Mutating a nanobody against a Methanocella HEAT repeat protein

The target is a HEAT repeat domain-containing protein from Methanocella, possibly just one domain of it. The site combines a helical surface with a loop near the end of the chain, and mixes aromatic, aliphatic and basic side chains.

Target sequence: MSDIAGLKDRDPKVRKKAVIAVGDAGGSGAVEELIALLDDPDDDVRLEAVVALGKIGDPRAVEPLIKKLKSYDYFYVRKKAGYTLYTFLKQERLDEGLRQKIRANWRSWYLT

Starting nanobody: QVQLQESGGGLVQAGGSLRLSCAASGSKITFDLRGWYRQAPGKQRELLASIFEFGLINYADSVKDRFTISRDNAKNTVYLQINSLKPEDTAVYYCNSKIIRGPDSAIEYWGQGTQVTVSS

Computed backbone of the complex, before any changes:
Amino acid sequence: MSDIAGLKDRDPKVRKKAVIAVGDAGGSGAVEELIALLDDPDDDVRLEAVVALGKIGDPRAVEPLIKKLKSYDYFYVRKKAGYTLYTFLKQERLDEGLRQKIRANWRSWYLT
Amino acid sequence: QVQLQESGGGLVQAGGSLRLSCAASGSKITFDLRGWYRQAPGKQRELLASIFEFGLINYADSVKDRFTISRDNAKNTVYLQINSLKPEDTAVYYCNSKIIRGPDSAIEYWGQGTQVTVSS
């Protein structure tokens, strides 16, 4: 739980490190906190939140990641969100409604 | 070792059609993305059509009304139906297949190409 506390630290370097650690742990316990960090003022924290949500693979991240794709964020953050959504499409158990939402908003340039 | 082999090219009169095929051999592989490119002499190679494993299809604007990509997964083969052919479609047509490893990383396979020549 100390890693979850680090997600709210004032220092973006501490938040980034906590995001990485939470993603590597792979549990769904911090998914909603990671989703909130998709709007973090620090671009490295936003990028690592995208990565961590992909490592965890919890489908709660799908719609927030689609929102990130359609945002005014930096290209490299949006591209990582596109790749992450592609990894969700490869999950056997992903809900068909969520698959259709990804397909409707996903563009081939994210991977090519 | 994976190999891609194109077939179905040749000489055709303007207004005609061809169906290009690209069979993959060498191992059991599911590709994430398969596509068709062409290159005319002195020009850059251009993407014409692609199909993702999950079913998304993309076409270049220049060909979207005349070309159709399709696949037969049982034969590990991808096709390009090319209709209403024009002399400017004359090129070597290449099959491409990719295994995606990351947003900027893929293992890429190319066929040797098949010539399409459209006479007026």

Every structure and every verdict on binding here comes from computation, not from experiment. Residues are numbered sequentially along each chain, not by an antibody scheme.

In the starting model, the nanobody's CDR1 residue D32 lies against target Y86, hydrogen-bonds to it and forms a salt bridge with K90. In CDR2, F52 rests on target W106, S108 and L111, F54 on target Y86, L89, R103 and W106, and L56 on W106. In CDR3, I100 meets target Y83 and L111, P103 meets target K79 and Y83, and D104 pairs with K79. Mutations are always in the nanobody, and each mutant is compared with its parent, the best design so far.

G102→S with P103→V is predicted to be harmful. G102 only grazes target Y83, while the proline lies against that ring and may stiffen CDR3. The mutant cannot be placed reliably, so its contacts are unknown.

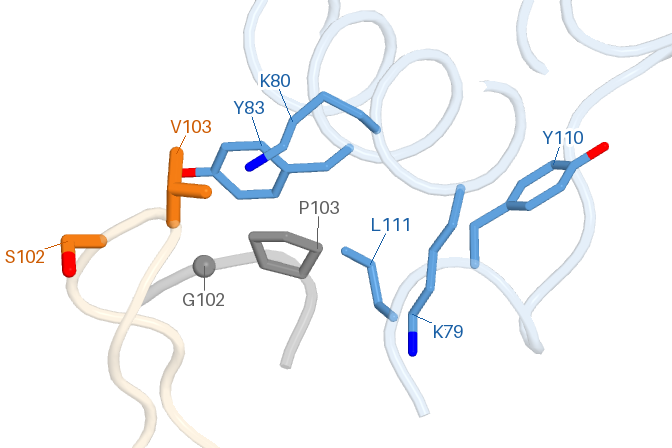
G102→S and P103→V overlaid on the parent's pose near target K79 and Y83, with old side chains gray, new ones orange and target residues blue. Here and below, any dashes link polar atoms that lie close in one sampled model; a bond that most other predictions lack is treated as absent in the text.

Combining F52→Y, F54→V and G102→F gives a predicted loss, with no dependable pose. Valine may be too short to span the four target residues under the nanobody's F54 ring, but the three mutations cannot be separated.

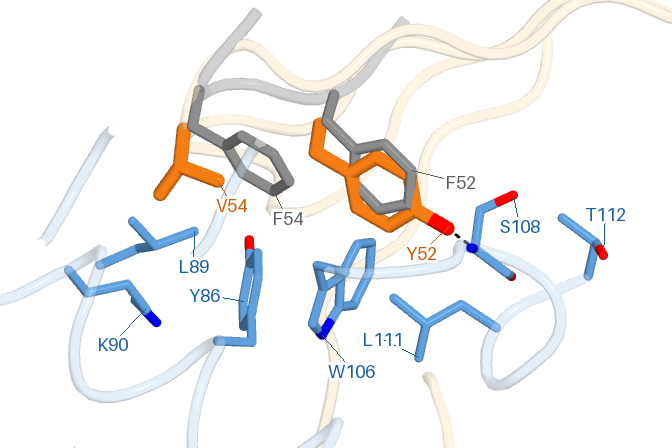
F52→Y and F54→V among target Y86, L89, W106 and L111.

With G102→F alone, predicted affinity falls. The binding mode is uncertain, but the loop may lack room for a ring beside target Y83, or may need glycine's flexibility in this pose.

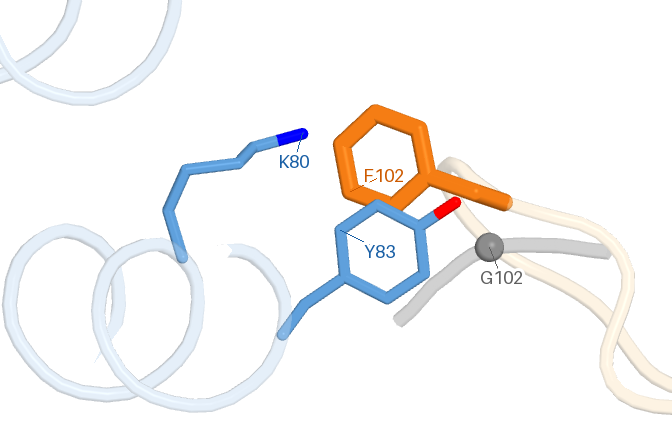
G102→F overlaid on the parent's pose beside target K80 and Y83.

P103→D weakens the modelled interaction. An acid could in principle pair with target K79, yet no convincing complex emerges. Aspartate probably makes a poor substitute for proline's nonpolar ring against target Y83.

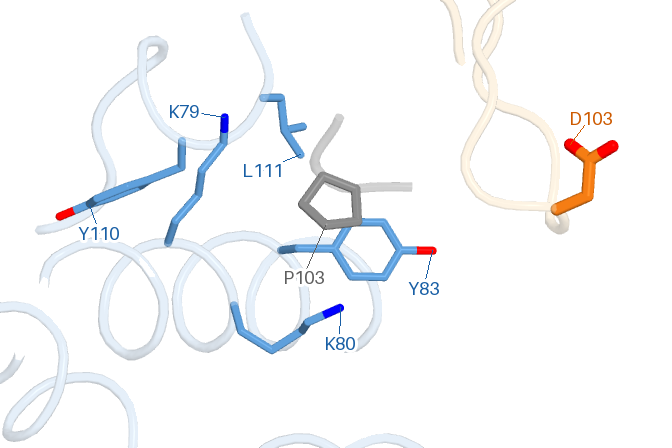
P103→D overlaid on the parent's pose near target K79, K80 and Y83.

D32→E together with P103→H is a predicted loss. Glutamate keeps the charge facing target K90 but lengthens its reach, and histidine brings a larger, polar ring to CDR3. Without a trustworthy pose, either could be responsible.

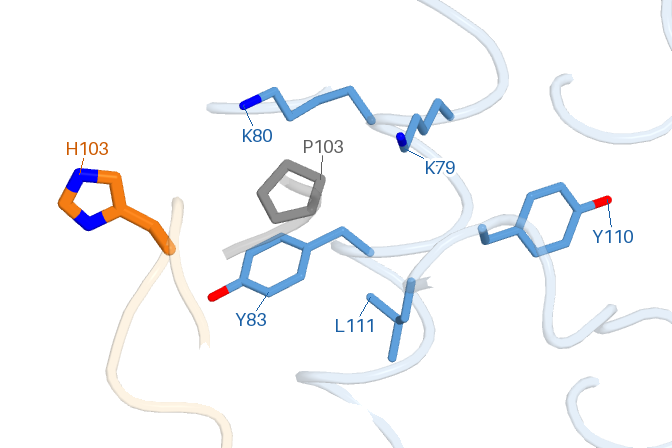
P103→H overlaid on the parent's pose near target K79 and Y83.

R101→P, G102→Q and P103→L together lower predicted affinity and leave the complex unresolved. Of the old residues, only P103 makes substantial contact, but moving a proline and removing a glycine could reshape the whole loop.

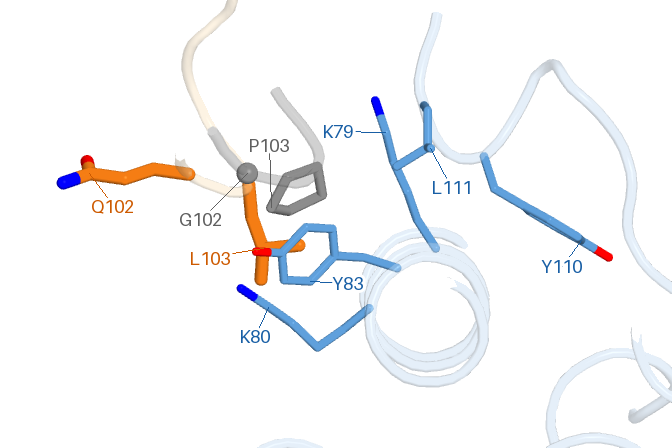
G102→Q and P103→L overlaid on the parent's pose near target K79, K80 and Y83.

F54→Q with I100→F is predicted to be harmful. A polar amide replaces the ring against target Y86, L89 and W106, and a bulkier group replaces the isoleucine against Y83 and L111. No reliable pose shows which matters, and the starting design remains the parent.

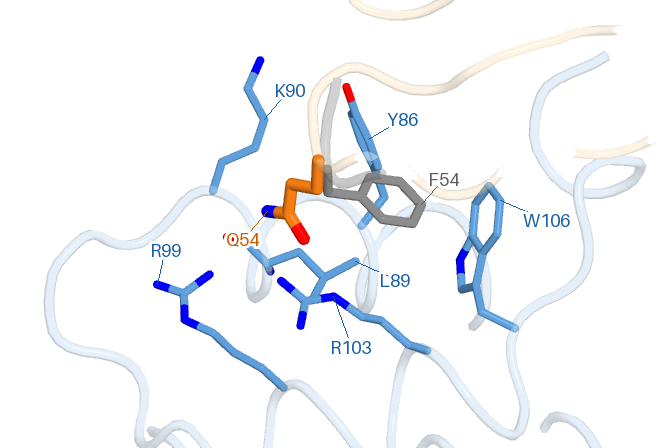
F54→Q overlaid on the parent's pose among target Y86, L89, R103 and W106.

F52→V, L56→F and G102→S together give a large predicted gain and are carried forward. V52 keeps the contacts with target W106, S108 and L111 and adds Y86, F56 stays on W106, and S102 merely brushes Y83 and T87. The nanobody also shifts: its D32, L33 and L47 gain packing against target K90, L111 and T112 respectively, while its P103 leaves target Y83 and its D104 loses the K79 salt bridge. The smaller valine may let the nanobody settle differently, though no mutant isolates it.

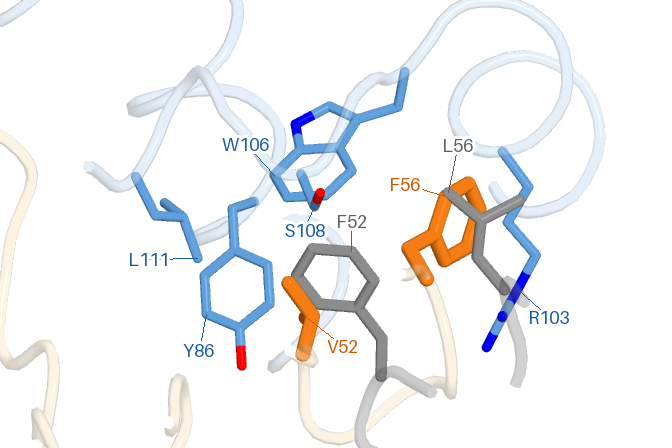
F52→V and L56→F near target Y86, W106, S108 and L111.

With P103→V, predicted affinity rises, and the mutation is kept. In the shifted pose, the proline lies against target V51, G54, K55, T84 and T87, with a backbone hydrogen bond to K80. Valine retains all but T87. Nanobody D104 loses contact with target V51, but S102 gains a backbone hydrogen bond to target Y83, perhaps because the loop is freer. The same S102 and V103 pair is a predicted loss in the starting design, so its value seems to depend on the CDR2 changes.

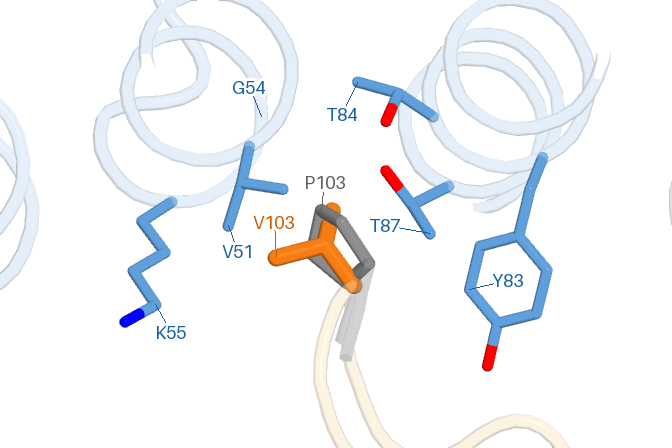
P103→V beside target V51, G54, K55 and T84.

D32→L makes the modelled interaction much weaker, and no credible pose remains. Leucine is close to aspartate in size but can form neither the hydrogen bond to target Y86 nor the salt bridge to K90, which suggests that these polar links anchor CDR1.

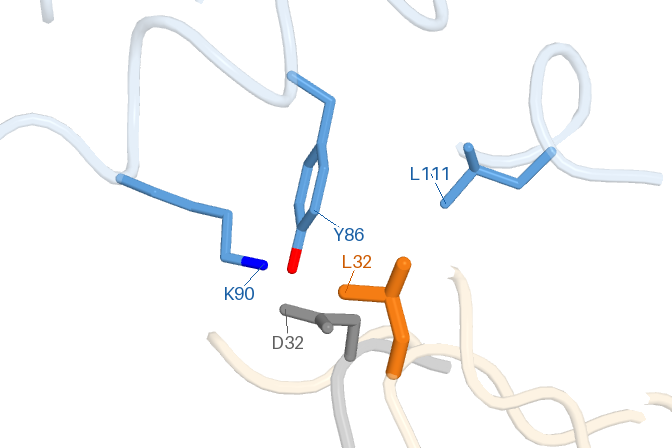
D32→L beside target Y86 and K90.

V103→G brings a large predicted loss and leaves the nanobody's placement uncertain. Glycine removes the side chain lying against target V51, G54, K55 and T84, and probably loosens the loop too.

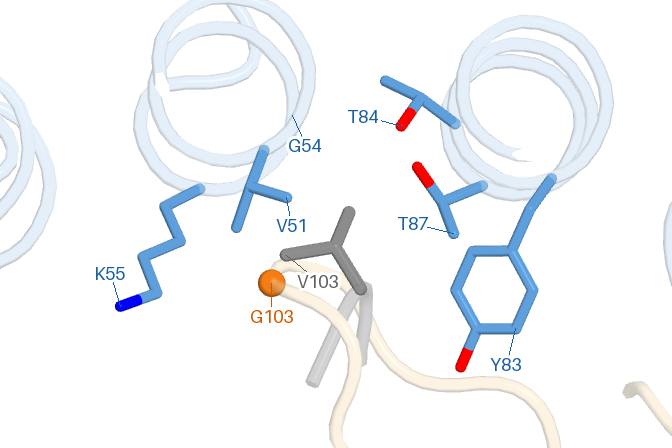
V103→G near target V51, G54, K55 and T84.

F56→L with N58→H is predicted to be helpful, and this mutant becomes the parent. The restored leucine touches target R107 as well as the W106 and S108 that phenylalanine reaches, so the earlier gain apparently does not require a ring here. N58 skims target S108 and W109, and H58 only S108. Nanobody V52 loses target L111, and V103 loses target V51. A better fit along the target loop is plausible, but neither mutation can take sole credit.

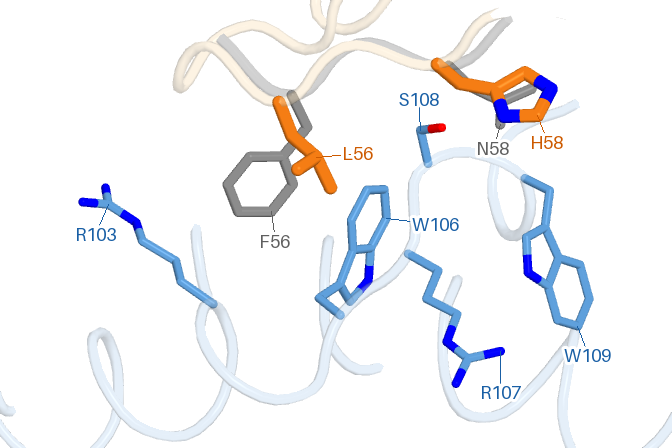
F56→L and N58→H along target W106, R107, S108 and W109.

With L56→F, I100→L and V103→P, predicted affinity falls sharply. F56 keeps target W106 but trades R107 and S108 for target R103. L100 holds target Y83, Y86 and the backbone hydrogen bond to K90, but loses L111. Nanobody P103 and D104 both pick up target V51, evidently without compensating. A poorer grip on the target loop may be the cause, although the proline also undoes an earlier gain.

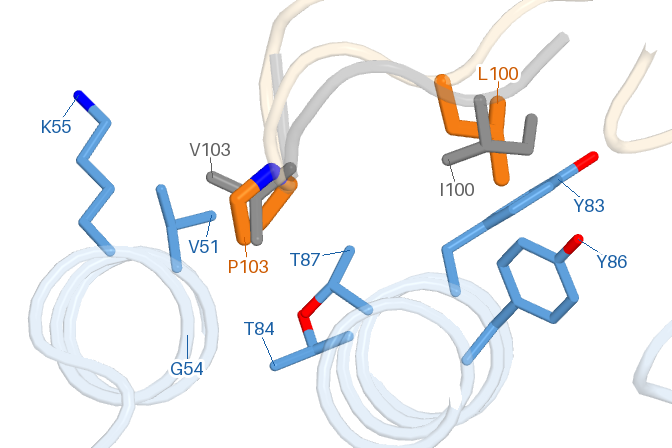
I100→L and V103→P near target V51, K55, Y83 and Y86.

S50→Y with S105→A is predicted to be very harmful. S50 hardly reaches target S108, whereas the tyrosine rests on T112, and residue 105 stays at the fringe of target Y83. These contacts do not explain the loss.

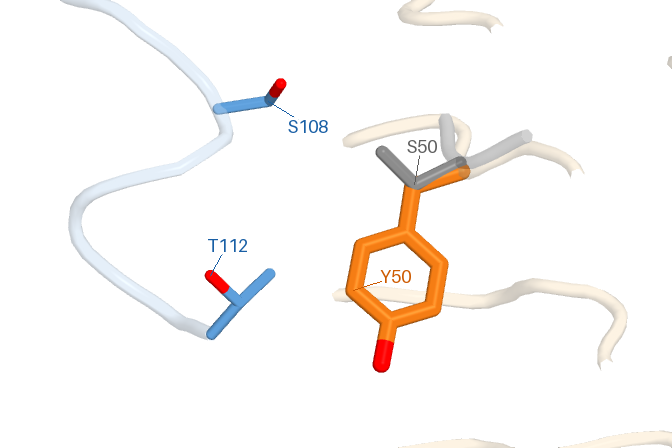
S50→Y beside target S108 and T112.

D32→W with S105→Y greatly weakens the modelled interaction, leaving no well-defined complex. Tryptophan removes the charge paired with target K90, echoing the leucine mutant, though the added bulk near target Y83 may contribute.

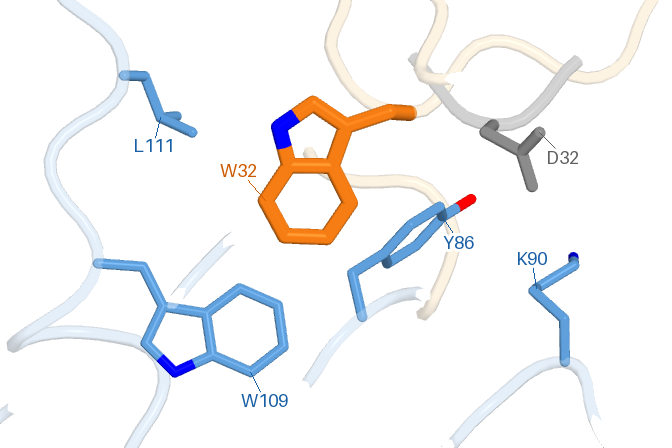
D32→W near target Y86, K90 and L111.

S50→Y with V103→I is a large predicted loss. Y50 lies against target S108 and T112 and hydrogen-bonds to the backbone of S108 and W109, but nanobody V52 loses its own S108 contact. I103 keeps target K55 and T84 and gains Y83, while giving up G54, T87 and the backbone hydrogen bond to K80. Both Y50 mutants fare badly, which casts suspicion on the tyrosine, but it is never tested alone.

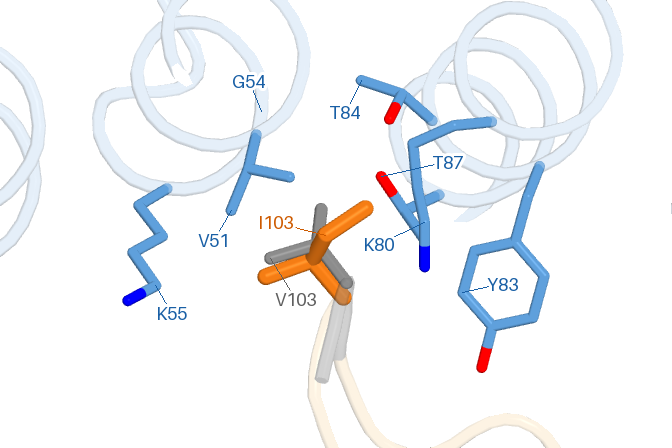
V103→I among target G54, K55, K80, Y83 and T84.

The best design carries F52→V, N58→H, G102→S and P103→V, with position 56 back at leucine. Its modelled interaction is much stronger than the starting design's, and its interface is predicted with confidence.

Final nanobody: QVQLQESGGGLVQAGGSLRLSCAASGSKITFDLRGWYRQAPGKQRELLASIVEFGLIHYADSVKDRFTISRDNAKNTVYLQINSLKPEDTAVYYCNSKIIRSVDSAIEYWGQGTQVTVSS

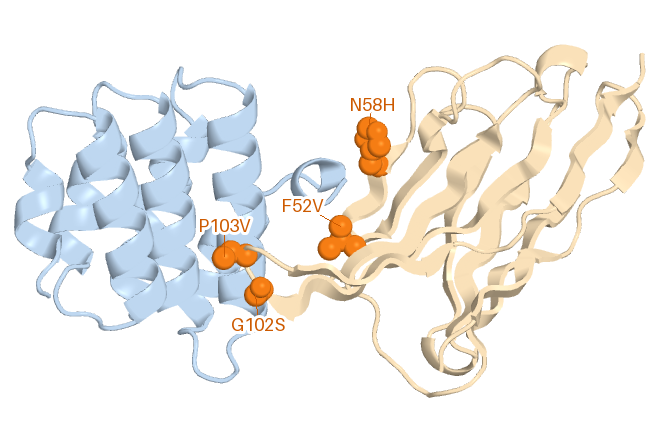
The whole final complex, with the target pale blue, the nanobody pale orange and side chains that differ from the start as orange spheres.

The predictions favor a binder with aspartate at 32, engaging target Y86 and K90, and a hydrophobic CDR2 in which V52, aromatic F54 and L56 gather around target W106. The end of the target chain is held too: nanobody L33 and L47 meet target L111 and T112, and nanobody K98 hydrogen-bonds to the L111 backbone. In CDR3, they favor isoleucine at 100 against target Y83, Y86 and L111, a small serine at 102 with a backbone hydrogen bond to Y83, and, in the shifted pose, valine at 103 against target G54, K55, T84 and T87. Next to it, nanobody D104 forms a salt bridge with K55.

The clearest things to avoid are a hydrophobic replacement at 32 and glycine at 103, along with phenylalanine at 102 or aspartate at 103 in the starting pose. Tyrosine at 50, loss of the ring at 54 and replacement of I100 also look unfavorable, though that evidence comes only from combined mutations.